The starting design is an antibody Fv that sits against a helical surface of the His-Xaa-Ser system protein HxsD from Chryseobacterium.

Target sequence: MREIKFIDTTLAFSLDKSLYNESVIYKCFYWYLGDYSFDLLDNVNHFRITLKSKAARPFDEEELIFRIKNDLADYKLRAIINHETQNIRELIIAKALSNYEEETIMSSIVSDPVGFDPNAIH

Starting design: VH: EVKLVESGGGLVQPGGSRKLSCAASGFTFSDYNMAWVRQAPGKGPEWVAFIFPGSNVAYYADTVTGRFTISRENAKNTLYLEMSSLRSEDTAMYYCARINHGSGGSAVYDYWGQGTSVTVSS VL: DVVMTQTPLSLPVSLGDQASISCRSSQSLVNRFGNNLLHWYLQKPGQSPKLLIYKASDRASGVPDRFSGSGSGTDFTLKISRVEAEDLGVYFCSQNLYIEQTFGGGTKLEIK

Folding the sequences together gives this model.
């Protein structure tokens, strides 16, 4: 996440197209649509994402950024695993690996066998 | 008043094709995720496909992947389902549905059309 | 897939009785925010389904307070405190723990 801006009730940031595709972005922000208006602008080298809070109150900027970073990593991992397990991989090995969050792999994988949505493999 | 009106159903032979349409009115169609949900006689509803508002990002149930295509024309407030290689198990009432995203991660079908019947029979 | 199992399949009642419908899921429907992503729909004869209850216990707009939802995790119940003729139809539970939503097979409420 780059070029992070907070203006009133709006969070805006950029995502590199080499790291994120539209499918990952839409799957991730699907879960935010209850609380935010979501907009995606397709630029030459990046996506520009805008989340506007539906409440009139300020949001916790650091908590929201942390949640978004974790959710983007989760949905990118799901996309990588879906691609790599098309023909070969057992689901157990896929949930043991988090290529995006290497520092937390051992603790999160051991404690979270449902870190992968079984229905998100398509 | 939110209205969803499906059309294009009918009797079709196995291996045949059909294109369903859903005319939407009474809301800003381009702001909403939309879905097709089907219901075989005497059975519960079954999600078929859904589509995000932008960029033709769509998802399909495993039972229809590769045979069905969901699309939308936001300028015409219209949702489509193109069905090919139809089988007897595709016989159902097909509903157009709007997805309402609530707080706390909820997503419900808050408006359904009247449905259009598709019968696949020799 | 999350499998949703409803009981009973058919529930005959007299007007004014209490009715109770069960929905059981193959896995917990509690998300990371502590919400039960379990919903109830009513399909009246000849009509499309309509939302009744969402998040296990919250009534949709215009739903009478004689309808109440309860439960958590894998076991959920819809109760009708005083059944009226307009309550006739098939009740479906559903889940949205994942983007791919699944429904129960239905419970038909029949007036004796």
């Amino acid at each position: 996440m780059r070029e992070i801006k907070f203006i009133d009730t709006t969070l805006a940031f950029s995502l590199d197209k080499s790291l994120y595709n539209e499918s990952v972005i839409y799957k991730c922000f699907y879960w935010y649509l209850g609380d935010y208006s979501f907009d995606l602008l397709d630029n030459v080298n990046h996506f520009r994402i805008t989340l506007k809070s539906k409440a009139a109150r300020p949001f916790d900027e650091e908590e929201l950024i942390f949640r978004i970073k974790n959710d983007l990593a989760d949905y990118k991992l799901r996309a990588i695993i879906n691609h790599e397990t098309q023909n070969i991989r057992e689901l157990i090995i896929a949930k043991a690996l988090s290529n995006y969050e290497e520092e937390t792999i051992m603790s999160s994988i051991v404690s979270d066998p449902v870190g992968f949505d079984p229905n998100a493999i398509h | 008043e939110v209205k969803l009106v499906e059309s294009g159903g009918g009797l079709v032979q196995p291996g045949g094709s059909r294109k369903l349409s859903c005319a939407a009115s009474g809301f800003t169609f381009s702001d909403y995720n939309m879905a097709w949900v089907r219901q075989a006689p005497g059975k519960g509803p079954e999600w078929v496909a859904f589509i995000f508002p932008g960029s033709n990002v769509a998802y399909y149930a495993d039972t229809v992947t590769g045979r069905f295509t969901i699309s939308r024309e936001n300028a015409k407030n219209t949702l489509y389902l193109e069905m090919s290689s139809l089988r007897s198990e595709d016989t159902a009432m097909y509903y157009c549905a709007r997805i309402n995203h609530g707080s706390g991660g909820s997503a419900v079908y808050d408006y359904w059309g009247q449905g259009t019947s598709v019968t696949v029979s020799s | 897939d999350v499998v949703m199992t409803q009981t009973p399949l058919s529930l005959p009642v007299s007007l004014g009785d209490q009715a109770s419908i069960s929905c059981r899921s193959s896995q917990s429907l509690v998300n990371r925010f502590g919400n039960n992503l379990l919903h109830w729909y009513l399909q009246k004869p000849g009509q499309s389904p309509k939302l009744l209850i969402y998040k296990a216990s919250d009534r949709a707009s215009g739903v009478p307070d004689r309808f109440s939802g309860s439960g958590s995790g894998t076991d959920f119940t819809l109760k009708i405190s005083r059944v009226e003729a307009e309550d006739l139809g098939v009740y479906f539970c559903s889940q949205n723990l994942y983007i791919e939503q699944t429904f129960g097979g239905g419970t038909k409420l029949e007036i004796k």

All structures and changes in binding described here are computed predictions, not measurements. Binder residues carry the prefix H: (heavy chain) or L: (light chain), and target residues carry none. Numbering is sequential along each chain.

In CDR-H2, H:Phe52 lies against Tyr26 and Tyr30, and H:Val57 against Glu22 and Tyr26. H:Ser55 hydrogen bonds to Glu22, while H:Tyr59 hydrogen bonds to Ser23 and rests on Lys27. H:His101 of CDR-H3 meets Tyr30 and Leu33, and L:Ile99 of CDR-L3 fits against Lys27, Tyr30 and Trp31. In CDR-L1, L:Arg32 forms a salt bridge with Asp71 while lying against the like-charged Arg67.

## Mutant 1

H:F52W with H:H101Y is predicted to be damaging. The larger H:Trp52 keeps Tyr26 and Tyr30 and also reaches Leu33 and Phe38, while H:Tyr101 retains the histidine's partners. The pose shifts, suggesting that the bulkier rings fit only by moving the binder.

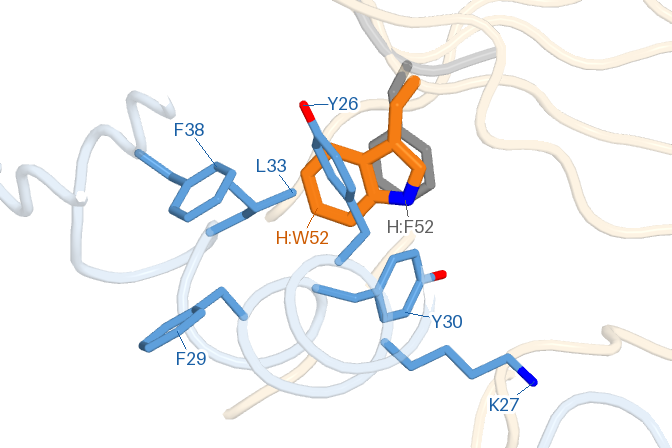
H:F52W near Tyr26, Tyr30, Leu33 and Phe38, with the old side chain gray, the new one orange and target residues blue. These views use one predicted model apiece and draw its polar contacts as dashes; the text counts only contacts that most of the models share.

## Mutant 2

H:S103A with L:Q101F scores below the starting design. Both positions remain peripheral, the first beside Gly34 and Asp35 and the second beside Tyr30. The H:Gly104 backbone gains a hydrogen bond to Asp35, but L:Ile99 loses its packing against Trp31, which may matter more.

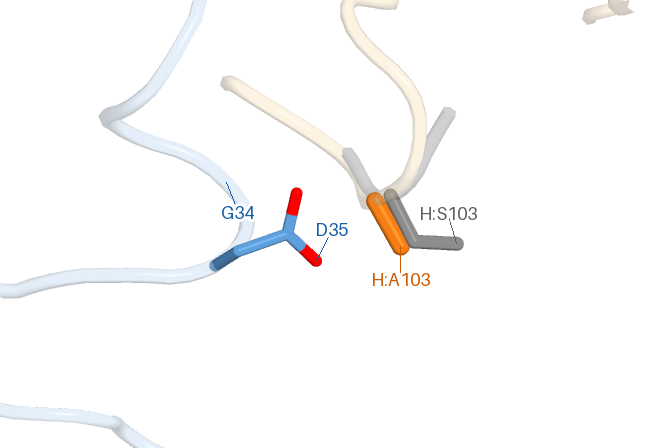
H:S103A beside Gly34 and Asp35.

## Mutant 3

L:F33L and L:N96T together give a predicted loss. L:Phe33 grazes Arg67, whereas the leucine brushes Ile121 and His122; L:Thr96 stays at the edge of Trp31. The binder shifts and L:Ile99 comes away from Lys27, a possible source of the loss.

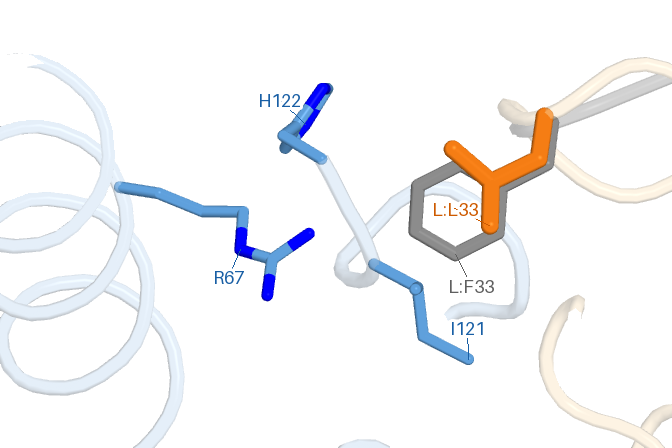
L:F33L with Arg67, Ile121 and His122.

## Mutant 4

H:Y59L with L:Y98L is predicted to be advantageous, and both substitutions are carried forward. H:Leu59 gives up the tyrosine's hydrogen bonds to Ser23 and only skims Lys27. L:Leu98, like its predecessor, has little contact with Trp31. These contacts do not explain the gain, but they suggest that the bonds to Ser23 are dispensable.

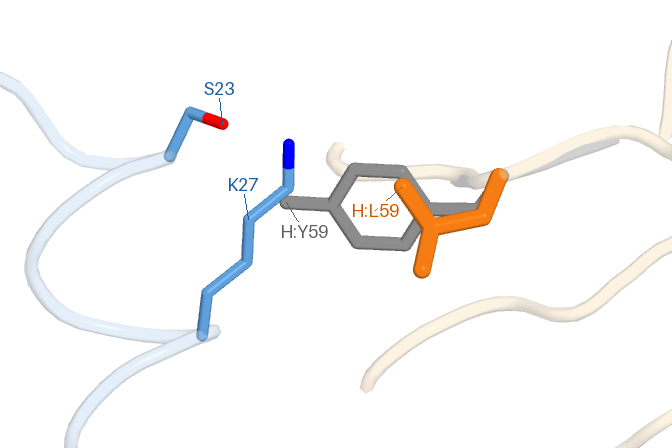
H:Y59L beside Ser23 and Lys27.

## Mutant 5

Combining H:I99T, H:H101V and L:I99P produces a large predicted loss against the best design so far, now mutant 4. The binder cannot be placed reliably, so its new contacts are unknown. H:Ile99 only borders Tyr30, but H:His101 and L:Ile99 both lie firmly against it. Replacing them plausibly disrupts the centre of the interface, and proline may also distort CDR-L3.

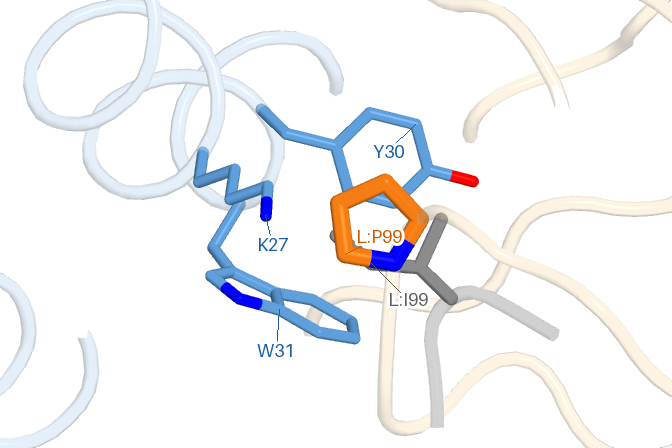
L:I99P with Lys27, Tyr30 and Trp31.

## Mutant 6

H:S55Q with H:H101F scores below the best design so far. H:Ser55 rests on Tyr26 in that design, whereas the longer glutamine makes only glancing contact with Asp39 and Leu40. H:Phe101 keeps Tyr30 and Leu33 but lacks the histidine's polar nitrogens. The pose moves, and new contacts from H:Phe52 to Leu33 and Phe38 apparently do not compensate.

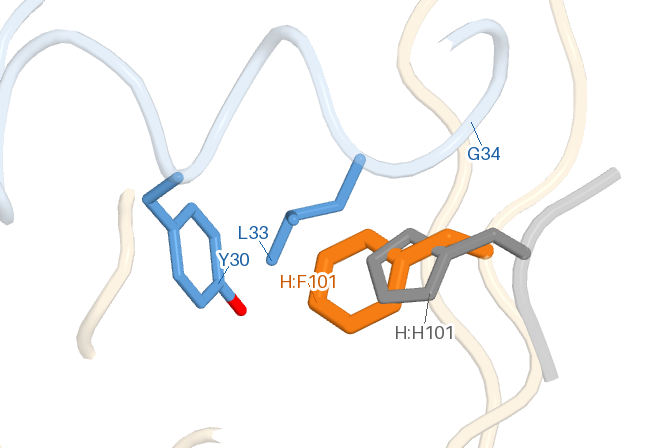
H:H101F near Tyr30, Leu33 and Gly34, with the old binder overlaid on the new pose.

## Mutant 7

H:G105A with L:I99V is predicted to be severely damaging. No dependable model of the complex emerges, although each substitution changes just one carbon. Valine may fill less of the space against Lys27, Tyr30 and Trp31, or CDR-H3 may need glycine's flexibility where it passes Trp31. The two effects cannot be separated.

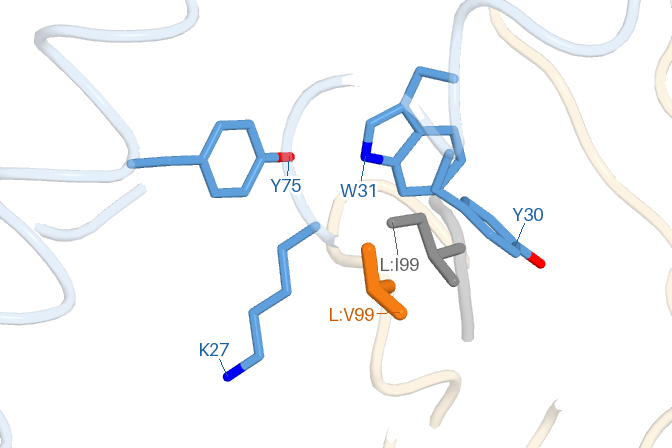
L:I99V with Lys27, Tyr30, Trp31 and Tyr75.

## Mutant 8

A predicted loss follows from H:F50L, H:F52Y and L:L98I. H:Leu50 no longer holds Tyr30, and H:Tyr52 keeps Tyr26 and Tyr30 but loses the Lys27 contact that H:Phe52 makes in mutant 4. L:Ile98 remains marginal to Trp31. Thinner packing by CDR-H2 is a plausible cause.

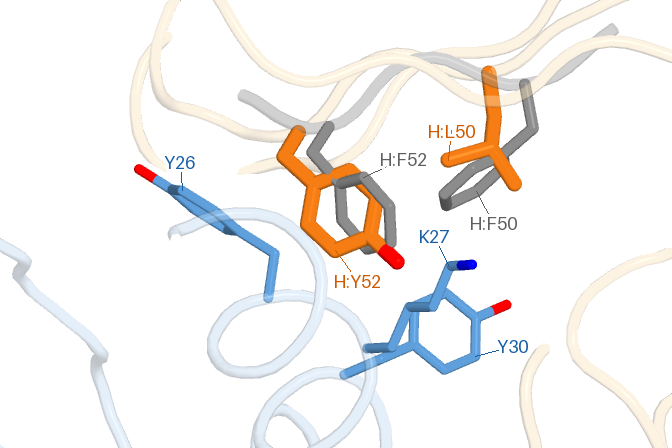
H:F52Y and H:F50L near Tyr26, Lys27 and Tyr30.

## Mutant 9

The mutant carrying H:H101T, H:S103R and L:L97P scores far below the best design so far. Its placement is too uncertain to assign contacts. H:Ser103 and L:Leu97 have little contact to lose, whereas H:His101 covers Tyr30 and Leu33. As in mutant 5, a small branched residue replaces this histidine while proline enters CDR-L3, so either could be responsible, as could the bulky arginine.

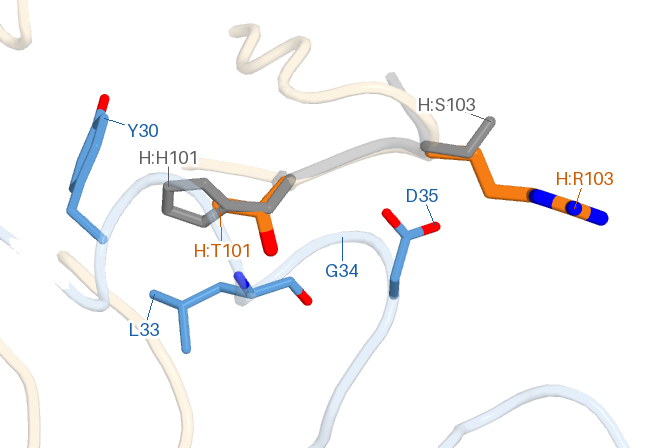
H:H101T and H:S103R near Tyr30, Leu33, Gly34 and Asp35, with the mutant overlaid on the earlier design's pose.

## Mutant 10

H:F50L with H:G54I is predicted to be tolerated, scoring about level with mutant 4, and is not carried forward. H:Ile54 loses the glycine's faint contact with Tyr26. In a shifted pose, H:Leu50 keeps Tyr30, H:His101 hydrogen bonds to the Tyr30 backbone, and L:Phe33 settles against Arg67. An aromatic ring at H:50 therefore seems not to be essential.

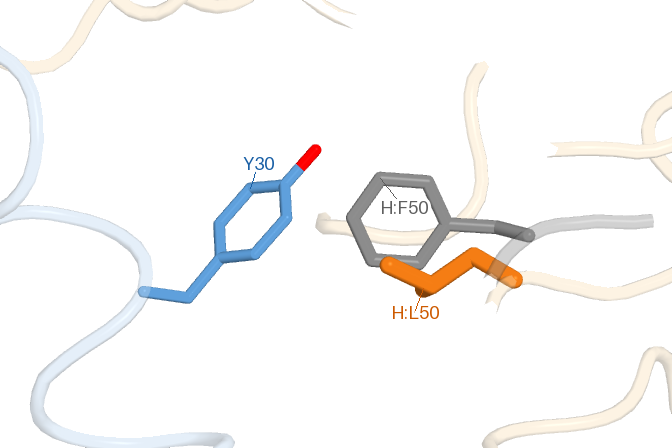
H:F50L beside Tyr30.

## Mutant 11

H:G54P with L:L97I yields a predicted gain and becomes the best design so far. H:Pro54 lies against Tyr26, which the glycine only grazes, and neighbouring H:Pro53 joins it. L:Ile97 stays at the fringe of Trp31. Elsewhere, the H:Gly104 backbone bonds to Asp35 and L:Phe33 meets Arg67. Proline may stiffen CDR-H2 while offering Tyr26 a nonpolar surface, although its contribution is not isolated.

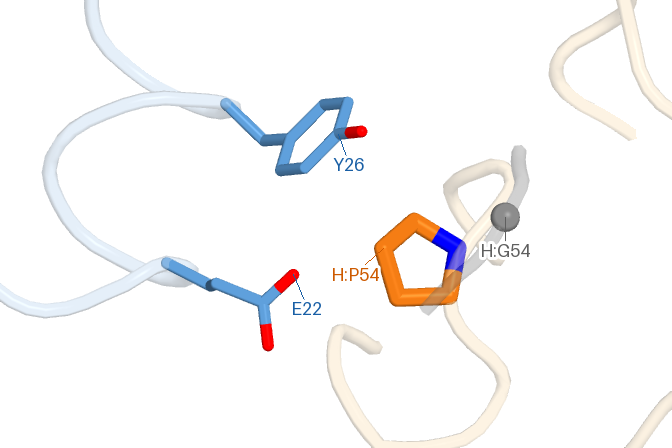
H:G54P near Glu22 and Tyr26, with the old binder overlaid on the new pose.

## Mutant 12

The reversion H:L59Y, paired with L:L98K, is predicted to be damaging. The tyrosine rests on Lys27, as the leucine does in mutant 11, without recovering its bonds to Ser23. L:Lys98 remains on the margin of Trp31. H:Val57 loses Glu22, perhaps because the nearby ring disturbs the fit of CDR-H2.

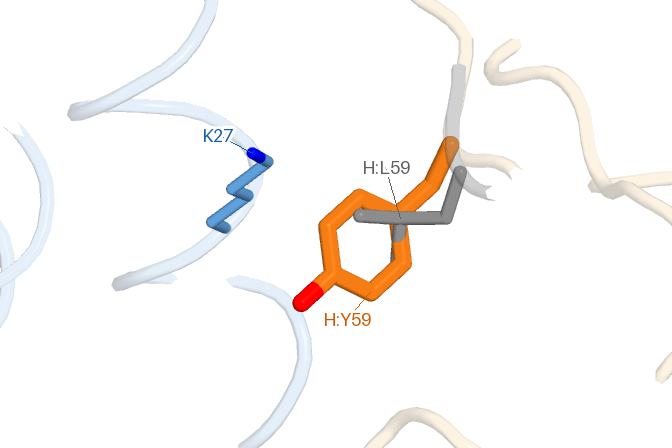
H:L59Y beside Lys27.

## Mutant 13

Together, H:P53M, H:I99V and L:L98K score above mutant 11, and all three are kept. H:Met53 only brushes Tyr26 and Leu33, and packing against Tyr26 passes from H:Pro53 and H:Pro54 to H:Ser55. Neither residue at H:99 makes steady target contact, and L:Lys98 stays peripheral to Trp31. L:Asn96 gains a hydrogen bond to Tyr30, so the benefit may come indirectly from loop adjustment. The lysine's presence here hints that the reversion accounts for the loss in mutant 12.

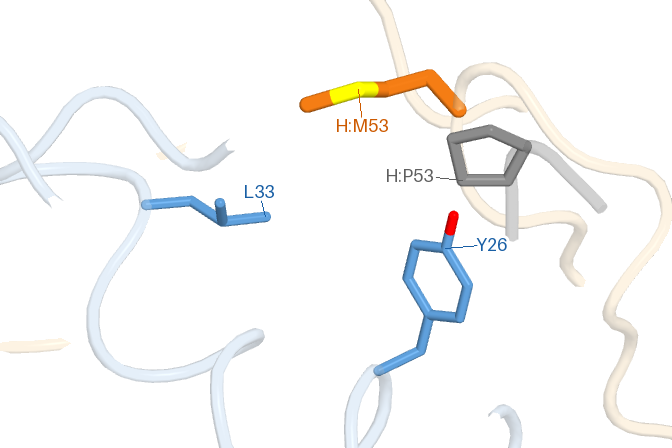
H:P53M near Tyr26 and Leu33.

## Mutant 14

H:V57A, H:G102L and H:G104K bring a predicted loss relative to mutant 13. The shorter H:Ala57 keeps Tyr26 but loses Glu22 and Ser23, while H:Leu102 adds little beside Gly34. H:Phe52 also parts from Lys27, and H:Ala107 from Tyr30. New hydrogen bonds link H:Ser103 and the H:Lys104 backbone to Asp35, and H:Ser55 to Tyr26, but they appear not to repay the lost packing.

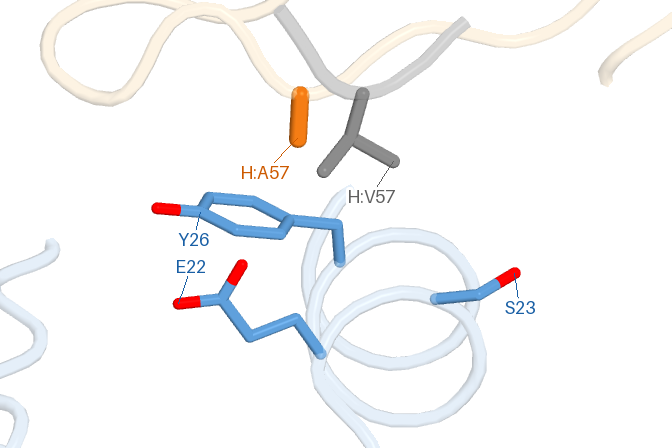
H:V57A with Glu22, Ser23 and Tyr26.

## Mutant 15

H:G105Q with L:I99V scores below the best design so far. H:Gln105 lies more fully against Trp31 than the glycine does, but L:Val99 no longer reaches Lys27, and L:Asn96 loses its bond to Tyr30. Valine is shared with mutant 7, consistent with a need for isoleucine's length, although both mutants also replace H:Gly105.

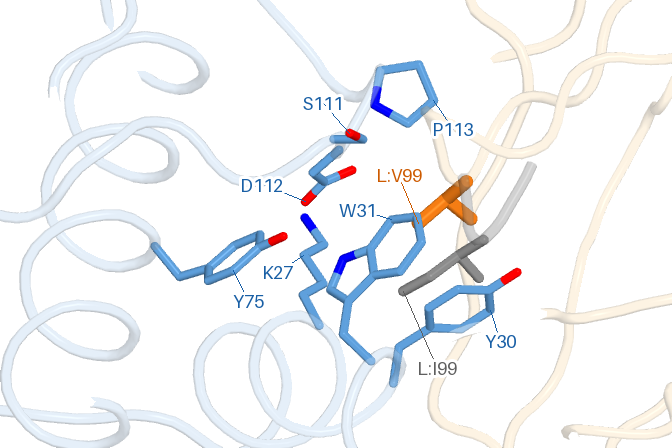
L:I99V with target residues including Lys27, Tyr30, Trp31 and Tyr75.

## The final design and the target's preferences

Mutant 13 is the best design overall and scores far above the start. It carries H:P53M, H:G54P, H:Y59L, H:I99V, L:L97I and L:Y98K.

Final design: VH: EVKLVESGGGLVQPGGSRKLSCAASGFTFSDYNMAWVRQAPGKGPEWVAFIFMPSNVALYADTVTGRFTISRENAKNTLYLEMSSLRSEDTAMYYCARVNHGSGGSAVYDYWGQGTSVTVSS VL: DVVMTQTPLSLPVSLGDQASISCRSSQSLVNRFGNNLLHWYLQKPGQSPKLLIYKASDRASGVPDRFSGSGSGTDFTLKISRVEAEDLGVYFCSQNIKIEQTFGGGTKLEIK

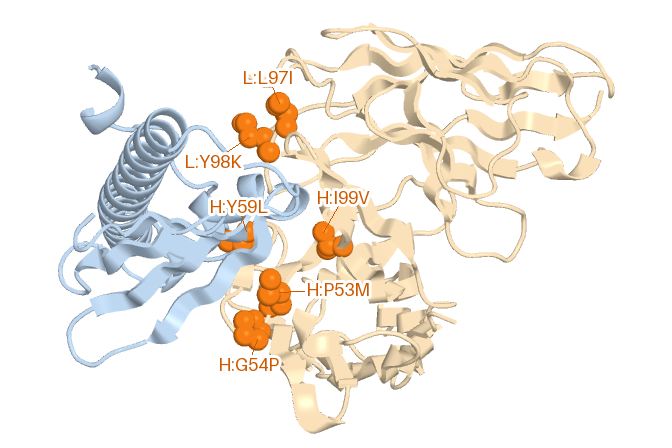
The final complex, with the target pale blue, the binder pale orange and side chains that differ from the start as orange spheres.

The predictions favor close, largely nonpolar packing around Tyr26, Lys27, Tyr30 and Trp31. Tyr30 is the hub, enclosed by H:Phe50, H:Phe52, H:His101, H:Ala107 and L:Ile99 and hydrogen bonded by L:Asn96. The favored side chains are phenylalanine at H:52, histidine at H:101 and isoleucine at L:99, while H:50 can accept leucine in some settings. Along the same helix, aliphatic H:Val57 and H:Leu59 cover Glu22, Ser23, Tyr26 and Lys27, helped by the small H:Ser55. On the flank, L:Arg32 pairs with Asp71 and L:Phe33 lies against Arg67.

Predicted gains come from substitutions around this core that leave it intact. The predictions disfavor larger rings at H:52 or H:101, smaller side chains at H:57, H:101 or L:99, proline in CDR-L3, replacement of H:Gly105, and trading central packing for peripheral hydrogen bonds. Because every mutant combines substitutions, each preference at a single position remains an inference.